Q: The target is the bacterial vancomycin resistance protein VanB.

Target sequence: MPEFRYLWAQALTRFNPADRARVQNIRLAVQKLDGRVILPGAVFSFNQAVGSRQAPDAGFEAAPVFTDKGRVRALGGGVCQVSSTLYAAALLTDLQVIERHAHAMPVPYLEPGLDATVSSVLDLKVKNPHLFAVQIRASVEERRLQVELWGEKPPSTRVRLSRFASRCVRDRMPALQVTVWRVYPNGRREKMSEDVYYLGR

Starting minibinder: MSKSADELIREALDRTREAYEEFKRTGDLIAFGRSVYEIKTEMEKLLRESPEDLERFMKEMVALLKKPMKPGILDGEGL

This is the structural model for those sequences.
Amino acid sequence: MPEFRYLWAQALTRFNPADRARVQNIRLAVQKLDGRVILPGAVFSFNQAVGSRQAPDAGFEAAPVFTDKGRVRALGGGVCQVSSTLYAAALLTDLQVIERHAHAMPVPYLEPGLDATVSSVLDLKVKNPHLFAVQIRASVEERRLQVELWGEKPPSTRVRLSRFASRCVRDRMPALQVTVWRVYPNGRREKMSEDVYYLGR
Amino acid sequence: MSKSADELIREALDRTREAYEEFKRTGDLIAFGRSVYEIKTEMEKLLRESPEDLERFMKEMVALLKKPMKPGILDGEGL
């Protein structure tokens, strides 16, 4: 009987509990994500696990989001906080990131570079390269969203993140360029992402 | 006869561009998200026997939608 006894990594983000539609979307996404197992060699897809936010019977609510035209409503607003918290946890492991997309602008719950937006066409995909399974555990308590990654075996390595950010101009707007590296105990570095975040007008 | 994968992909990308232009005029992110979902779902059906073409379509669709300088939220993410 497989038992996931070894904590590999965790990430925690906070949300405003007063935004009730957003909270409900986060709870629903957490419910669909919690307990998912990434089998040996398998690629986990966030969109496959959580399902479409647009599907008629998905149960996701419209919640406010920000665009360059101000606040608008979107089905599943808040779900990207769940994908981002999972991505932040995955960055602290040696799981392989197959697909990830940064938000266009900084999000308030994570440092730039640690987030992962999802939509009908943008996904978060993580491959388990090991010969044993890894489990995702997700939970919400009060105003905290926690995602943990647990293994059937102890983590084979402990990585840390090195994050570099610098201001720049992109498309005639102020922006932040962010590079994130995994740094392994032997000094090897793996570039995980290089993104541009628009800072607003 | 049936359309080629290239023709199907070109038409779907054109529909996606039209949906994005409509979103720019209306600001209606819910309608835009629905359009993108419908286009994607239809293409998954039409290309179900050609995974390589579906992957190509998805990459092109992502590139198309991320090219706008301030894409905001594509169909359901939020702060």
């Amino acid at each position: 009987m497989p038992e996931f006894r070894y904590l590999w990594a965790q990430a925690l983000t906070r949300f405003n509990p007063a935004d009730r539609a957003r909270v409900q979307n986060i709870r629903l996404a957490v419910q669909k994500l919690d307990g998912r197992v990434i089998l040996p060699g398998a690629v986990f897809s966030f969109n496959q696990a959580v399902g479409s936010r647009q599907a008629p019977d998905a149960g996701f609510e419209a919640a406010p989001v920000f665009t360059d035209k101000g606040r608008v409503r979107a089905l599943g607003g808040g779900v990207c906080q769940v994908s981002s918290t999972l991505y932040a946890a995955a960055l602290l492991t040696d799981l392989q990131v197959i697909e990830r997309h940064a938000h266009a602008m900084p999000v308030p719950y994570l440092e730039p570079g640690l987030d992962a937006t999802v939509s009908s066409v943008l996904d978060l995909k993580v491959k388990n390269p090991h010969l044993f399974a890894v489990q995702i555990r997700a939970s919400v308590e009060e105003r905290r969203l926690q995602v943990e990654l647990w293994g059937e075996k102890p983590p084979s390595t402990r990585v840390r993140l090195s994050r570099f950010a610098s201001r720049c101009v992109r498309d005639r707007m102020p922006a932040l360029q962010v590079t994130v590296w995994r740094v392994y105990p032997n000094g090897r570095r793996e570039k995980m992402s290089e993104d541009v975040y628009y800072l607003g007008r | 006869m049936s359309k080629s994968a290239d023709e199907l992909i070109r038409e779907a990308l054109d529909r996606t561009r039209e949906a994005y232009e409509e979103f720019k005029r209306t600001g209606d992110l819910i309608a835009f998200g629905r359009s993108v979902y419908e286009i994607k779902t239809e293409m998954e059906k039409l290309l179900r026997e050609s995974p390589e073409d579906l992957e190509r379509f998805m990459k092109e669709m992502v590139a198309l939608l991320k090219k706008p300088m301030k894409p905001g939220i594509l169909d359901g993410e939020g702060l």

A: Nothing here is measured in a lab; every structure and outcome is computed.

Q: Is predicted binding tighter or looser after Y37L?

A: Looser. Tyr37, on the binder's second helix, rests against the target's Ser52, Gln54 and Ala55. With leucine the binder cannot be placed reliably, suggesting that this target loop needs a broad ring. The starting design remains the current lead.

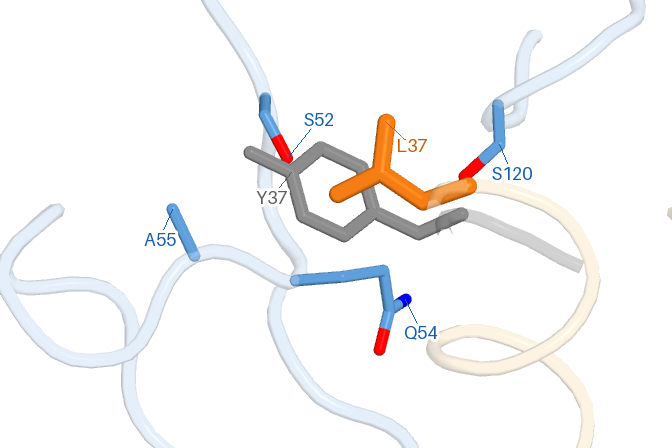
Y37L beside target Ser52, Gln54, Ala55 and Ser120, with the old side chain gray, the new one orange and target residues blue. Each close-up shows one of several predicted models, with close polar atoms joined by dashes; only those that persist from model to model count as bonds in the text.

Q: Rate D75L: is it predicted to help, hurt or be neutral?

A: Neutral, so it is not kept. Asp75, in the binder's tail loop, has no steady contact, and leucine only grazes the target's Val118, probably burying too little to matter.

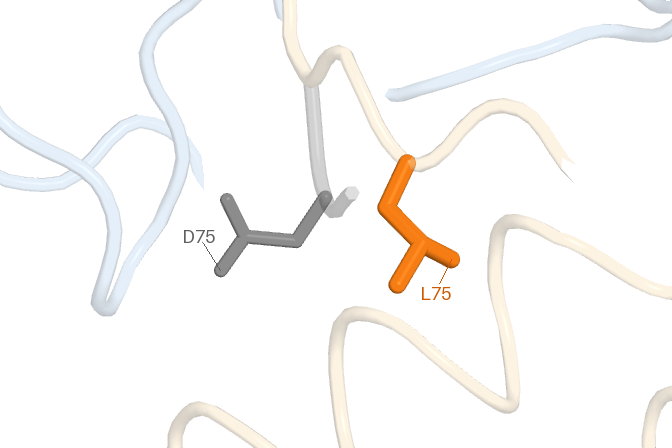
D75L, with no target residue close enough to draw.

Q: Should V36G, M69F and L79I together retain, exceed or fall short of the current lead's predicted binding?

A: They fall short. The binder's terminal Leu79 lies against target Phe66 and Val107 and hydrogen-bonds through its backbone to Arg22. Isoleucine keeps only Phe66 of these, though it adds a backbone bond to target Gly78. The binder's Gly36 and Phe69 make only glancing contacts. A loosened tail could be responsible, but no mutation is isolated.

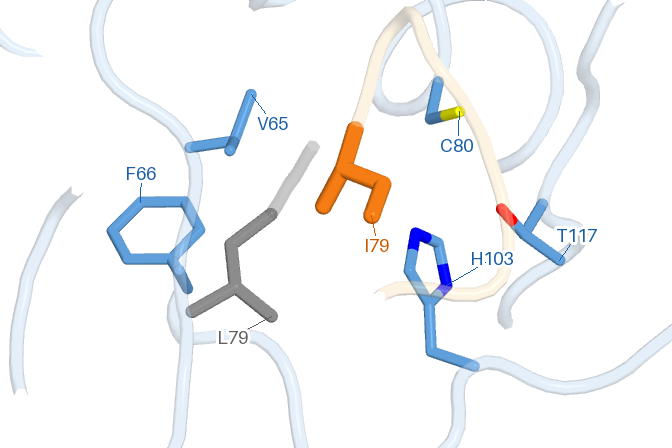
L79I near target Val65, Phe66, Cys80 and His103.

Q: Tighter or looser in the prediction with R34F, I73Q and E77Y?

A: Much looser. Originally, binder Arg34 brushes target Gln54, Ile73 brushes Thr67, and Glu77 sits against Cys80. The variant has no dependable placement, so the contacts cannot say which mutation costs most.

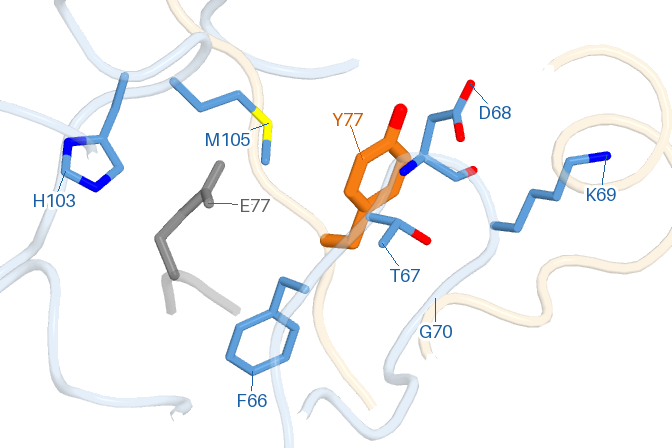
E77Y overlaid on the earlier pose, near target Phe66, Thr67, His103 and Met105.

Q: Does pairing M58F with K66F help, hurt or do nothing in the prediction?

A: It hurts badly. On the binder's third helix, Met58 touches target Val121, while Lys66 lies along Leu122 and hydrogen-bonds to His101. The variant finds no convincing position. Rigid rings may fit poorly where flexible chains did, and phenylalanine cannot make that hydrogen bond.

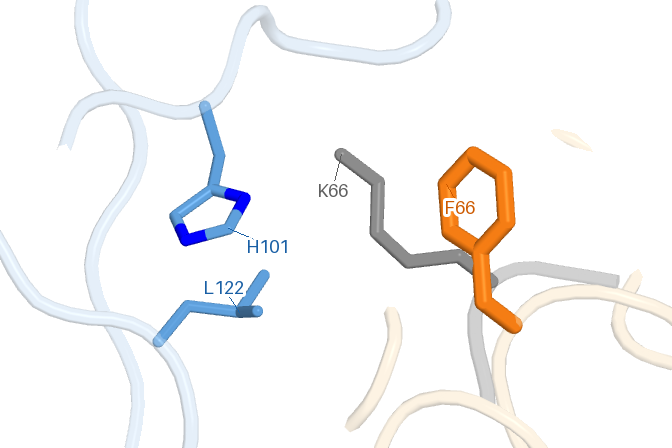
K66F beside target His101 and Leu122.

Q: How does M69Y with G76Q compare with the current lead's predicted binding?

A: It retains it, and the lead stays. Unlike methionine, binder Tyr69 settles against target Ala104, Met173 and Tyr198, while position 76 still just skims Ala74. Binder Lys66 loses target Leu122, which may offset the gain.

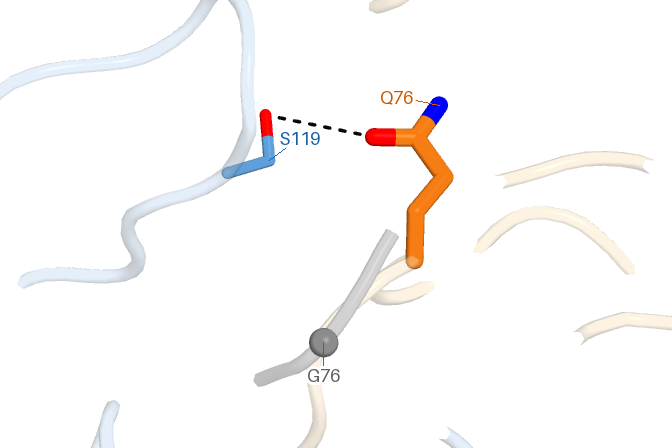
G76Q near target Ser119.

Q: Would Y37W with G76A be expected to bind tighter or looser?

A: Neither, really, so neither is kept. Binder Trp37 preserves the tyrosine's contacts, adds target Pro56 and Ser120, and hydrogen-bonds to Ser52. Binder Ala76 makes only light contacts. Elsewhere the changes are mixed, with binder Ile30 gaining target Leu75 but Leu29 losing Ala74 and Lys66 losing Leu122.

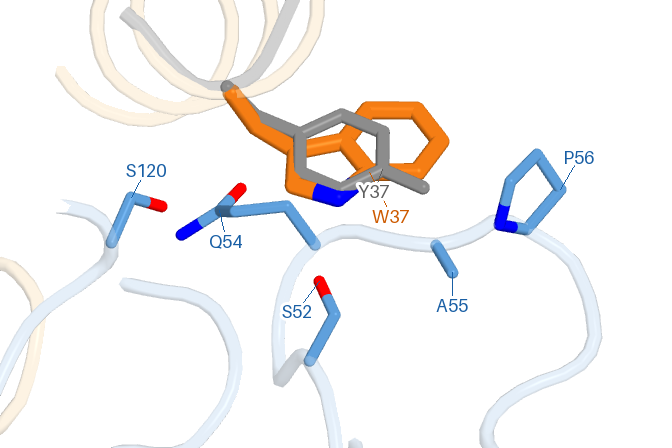
Y37W among target Ser52, Gln54, Ala55, Pro56 and Ser120.

Q: How would you rate the predicted effect of D75F?

A: Neutral, and it is set aside. The ring reaches target Ala104 and Met105, which the aspartate does not. As with leucine, hydrophobic bulk here appears to earn little.

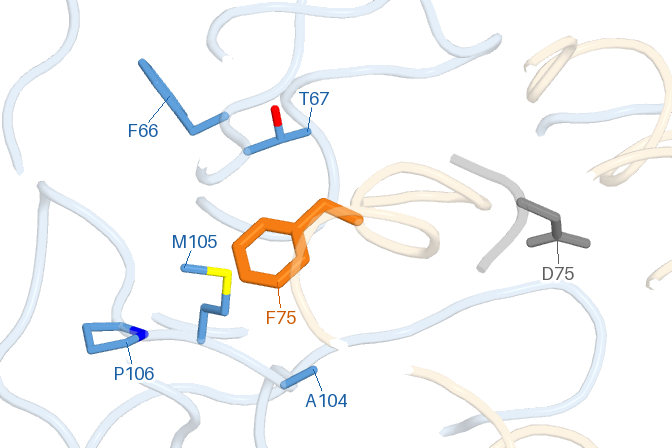
D75F near target Ala104, Met105 and Pro106.

Q: Does E77Q retain, exceed or fall short of the lead's predicted binding?

A: It retains it, leaving the lead unchanged. Glutamate's contact with target Cys80 gives way to faint touches on Val65, Cys80, His103 and Thr117. The charge seems dispensable at this side-chain length.

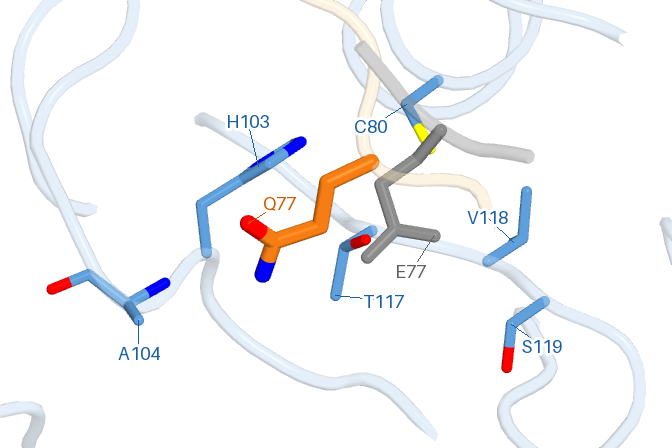
E77Q near target Cys80, His103 and Thr117.

Q: Is modelled binding tighter or looser after D75N and E77D?

A: Tighter, and this becomes the current lead. Where aspartate had no steady partner, binder Asn75 nestles against target His103 and Met105 and hydrogen-bonds to the backbone of Ala104 and Met105. Binder Asp77 keeps target Cys80, adds Val65 and hydrogen-bonds to His103. Short polar groups plausibly pin the tail down, though the credit cannot be divided.

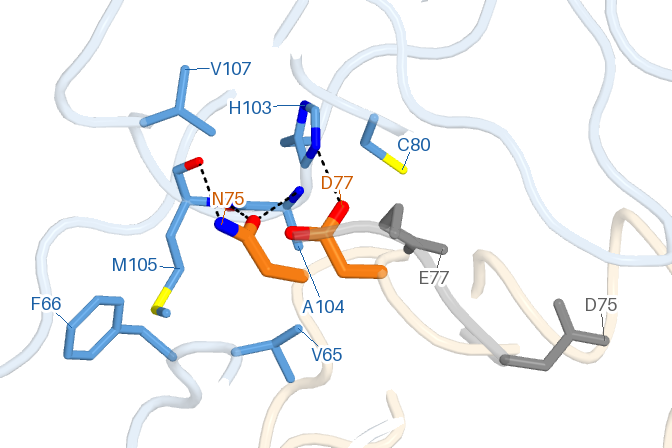
D75N and E77D near target Val65, Cys80, His103, Ala104 and Met105.

Q: Is G33Q predicted to help, hurt or be neutral?

A: It helps, and joins the lead. Gly33, on the binder's second helix, scarcely reaches target Gln54. Glutamine lies against Gln54, Ala74 and Leu75 and hydrogen-bonds to the Leu75 backbone. It apparently fills a gap, outweighing the loss of binder Asn75's bond to target Met105 and Val62's contact with Val121.

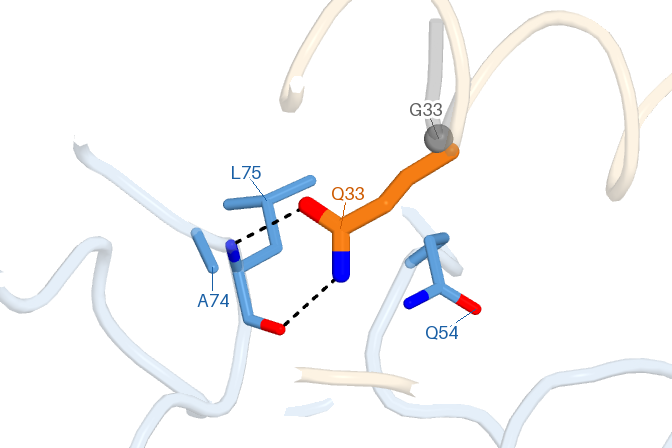
G33Q beside target Gln54, Ala74 and Leu75.

Q: Where do Y37W, L65V and P71N together stand against the lead's predicted binding?

A: They exceed it, and all are carried forward. Binder Trp37 extends the tyrosine's hold on target Gln54 and Ala55 to Ser52, Pro56 and Ser120, with a hydrogen bond to Ser52. Binder Val65 keeps target Val121, and Asn71, like proline, only brushes Asp68 and Lys69. Binder Val62 and Lys66 regain target Val121 and Leu122, respectively. Tryptophan is a tempting explanation, but it brought no net gain alongside G76A, so context may matter.

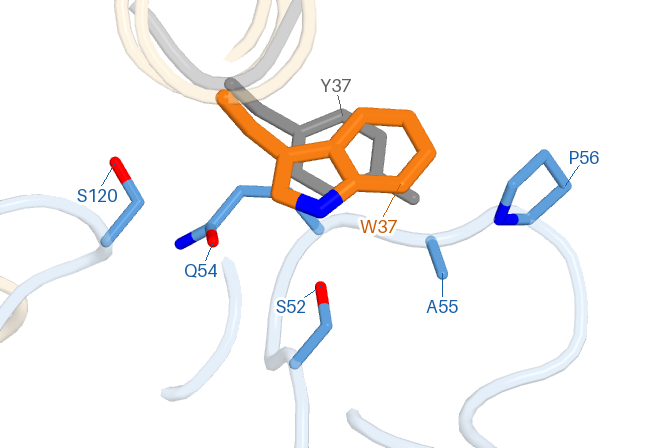
Y37W with target Ser52, Gln54, Ala55, Pro56 and Ser120.

Q: Do K70R, I73L and L74I make predicted binding tighter or looser?

A: Neither, so the lead stands. Binder Arg70 leans more firmly on target Tyr198 than lysine does. The two tail swaps keep the same slight contacts, position 73 with target Thr67 and Asp68 and position 74 with Ala104.

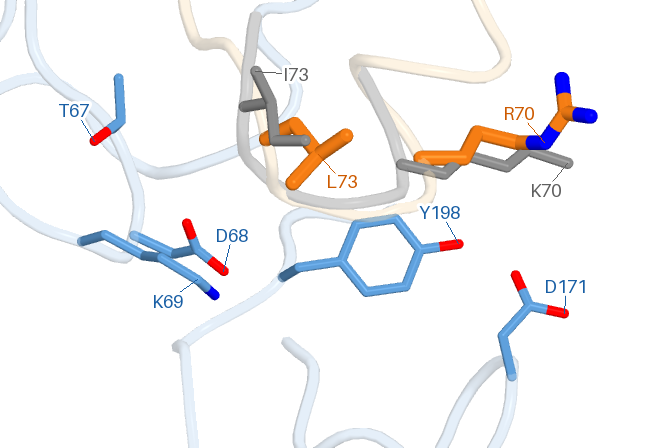
I73L and K70R near target Thr67, Asp68, Asp171 and Tyr198.

Q: Rate E18R as predicted: helpful, harmful or neutral?

A: Neutral, and not adopted. Neither side chain at this spot on the binder's first helix steadily meets the target, which probably explains why reversing the charge matters little.

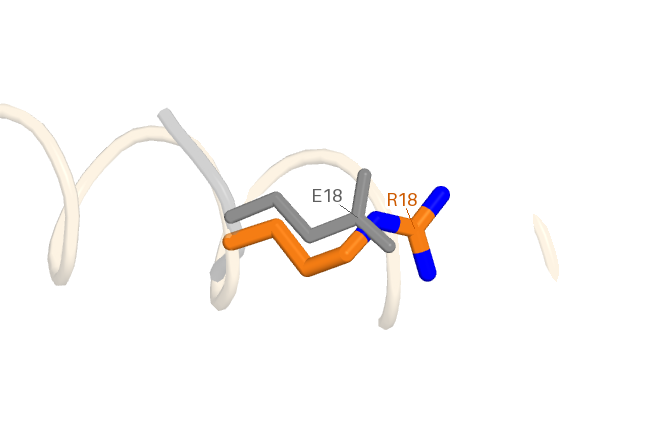
E18R, with no target residue near enough to show.

Q: Should I73L alone retain, exceed or fall short of the lead's modelled binding?

A: It retains it, with no change of lead. Both isomers only skim target Thr67 and Asp68, so their branching seems unimportant.

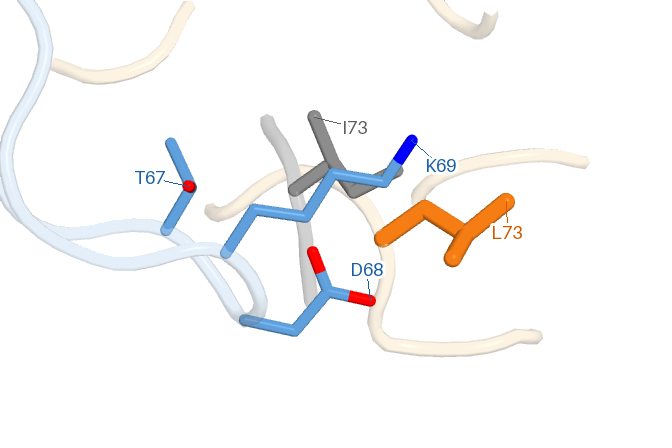
I73L near target Thr67, Asp68 and Lys69.

Q: Is binding expected to be tighter or looser with L29Q, K66W and G78I?

A: Much looser. Binder Gln29 keeps target Ala74 but loses leucine's contact with Val72. Binder Trp66 spreads from target Leu122 onto His103, Ala104 and Thr117, and Ile78 grazes His103. The binder shifts, and its Asn75 loses both target His103 and the bond to Ala104. The large ring may displace the tail, although the other mutations could contribute.

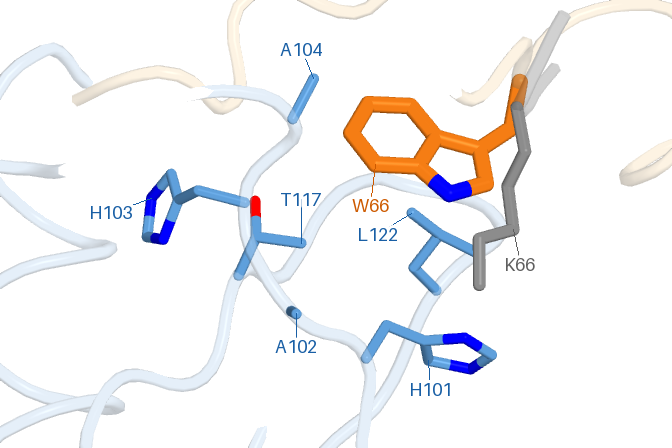
K66W among target His103, Ala104, Thr117 and Leu122.

Q: Do M61Q and L74M help, hurt or leave the prediction alone?

A: They hurt. Binder Gln61 still meets target Val121, but neighboring Met58 loses it, while position 74 remains in faint contact with Ala104. A polar amide may suit the hydrophobic valine poorly, though it is not tested alone.

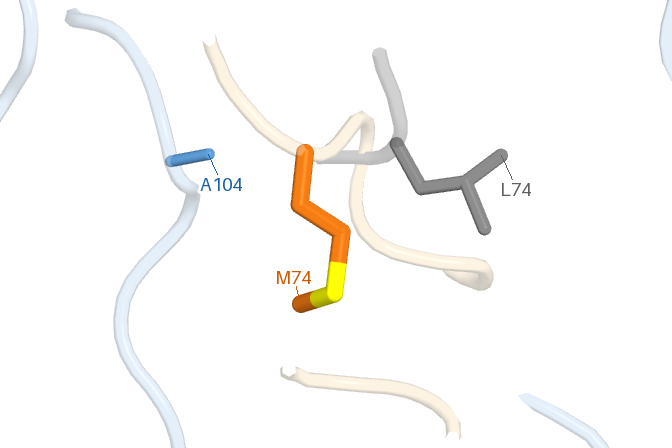
L74M near target Ala104.

Q: How do M58F, K66F and L74M measure up to the lead's predicted binding?

A: They fall far short. Binder Phe66 keeps target Leu122, but Phe58 loses Val121 and Met74 drifts from Ala104. Binder Trp37 also loses target Ser120, and Val65 loses Val121. This echoes the earlier phenylalanine pair and suggests that the rings disturb the third helix's fit.

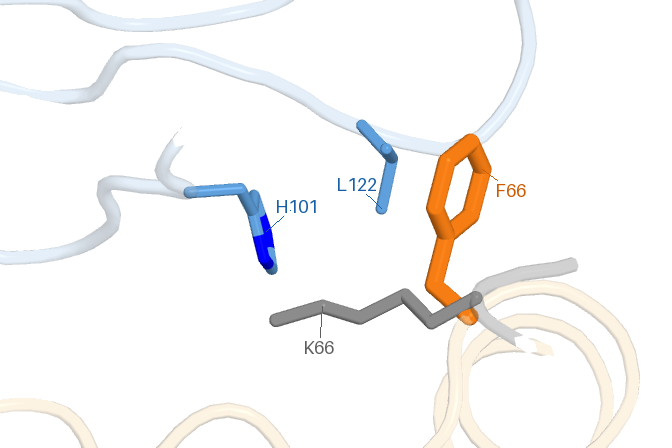
K66F next to target His101 and Leu122.

Q: Which design is best overall?

A: The one carrying G33Q, Y37W, L65V, P71N, D75N and E77D. Its predicted binding is far better than the start's, and its interface is modelled with confidence.

Final sequence: MSKSADELIREALDRTREAYEEFKRTGDLIAFQRSVWEIKTEMEKLLRESPEDLERFMKEMVALVKKPMKNGILNGDGL

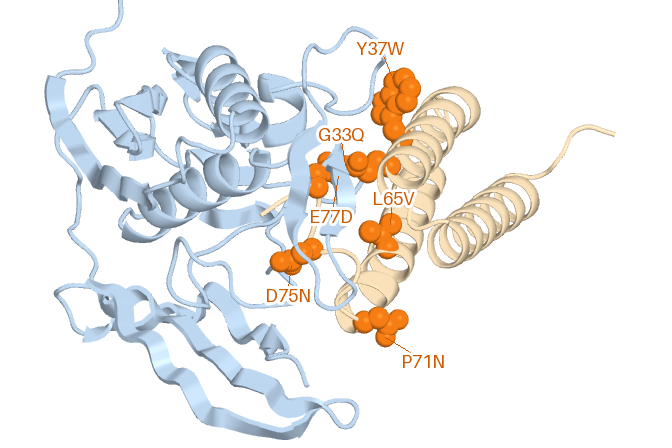
The final complex, with the target pale blue, the binder pale orange and the mutated side chains as orange spheres.

Q: What does this target want from a binder?

A: On the binder's second helix, the predictions favor hydrophobic Leu29 and Ile30 against the target strand from Val72 to Leu75, Gln33 bonding to that strand's backbone, and a large aromatic at 37 over the target's Ser52 to Pro56 loop.

On the third helix, they favor methionines at 58 and 61, valines at 62 and 65, and the slender Lys66 around target Val121 and Leu122. In the tail they favor short polar side chains: Asn75 bonds to the backbone of target Ala104, and Asp77 rests on Cys80 and, in the final model, forms a salt bridge with Arg53.

They argue against leucine at binder position 37 and, with less certainty because these mutations come in groups, against rings at 58 and 66 or glutamine at 29 and 61. Hydrophobic bulk at 75 brings no predicted gain.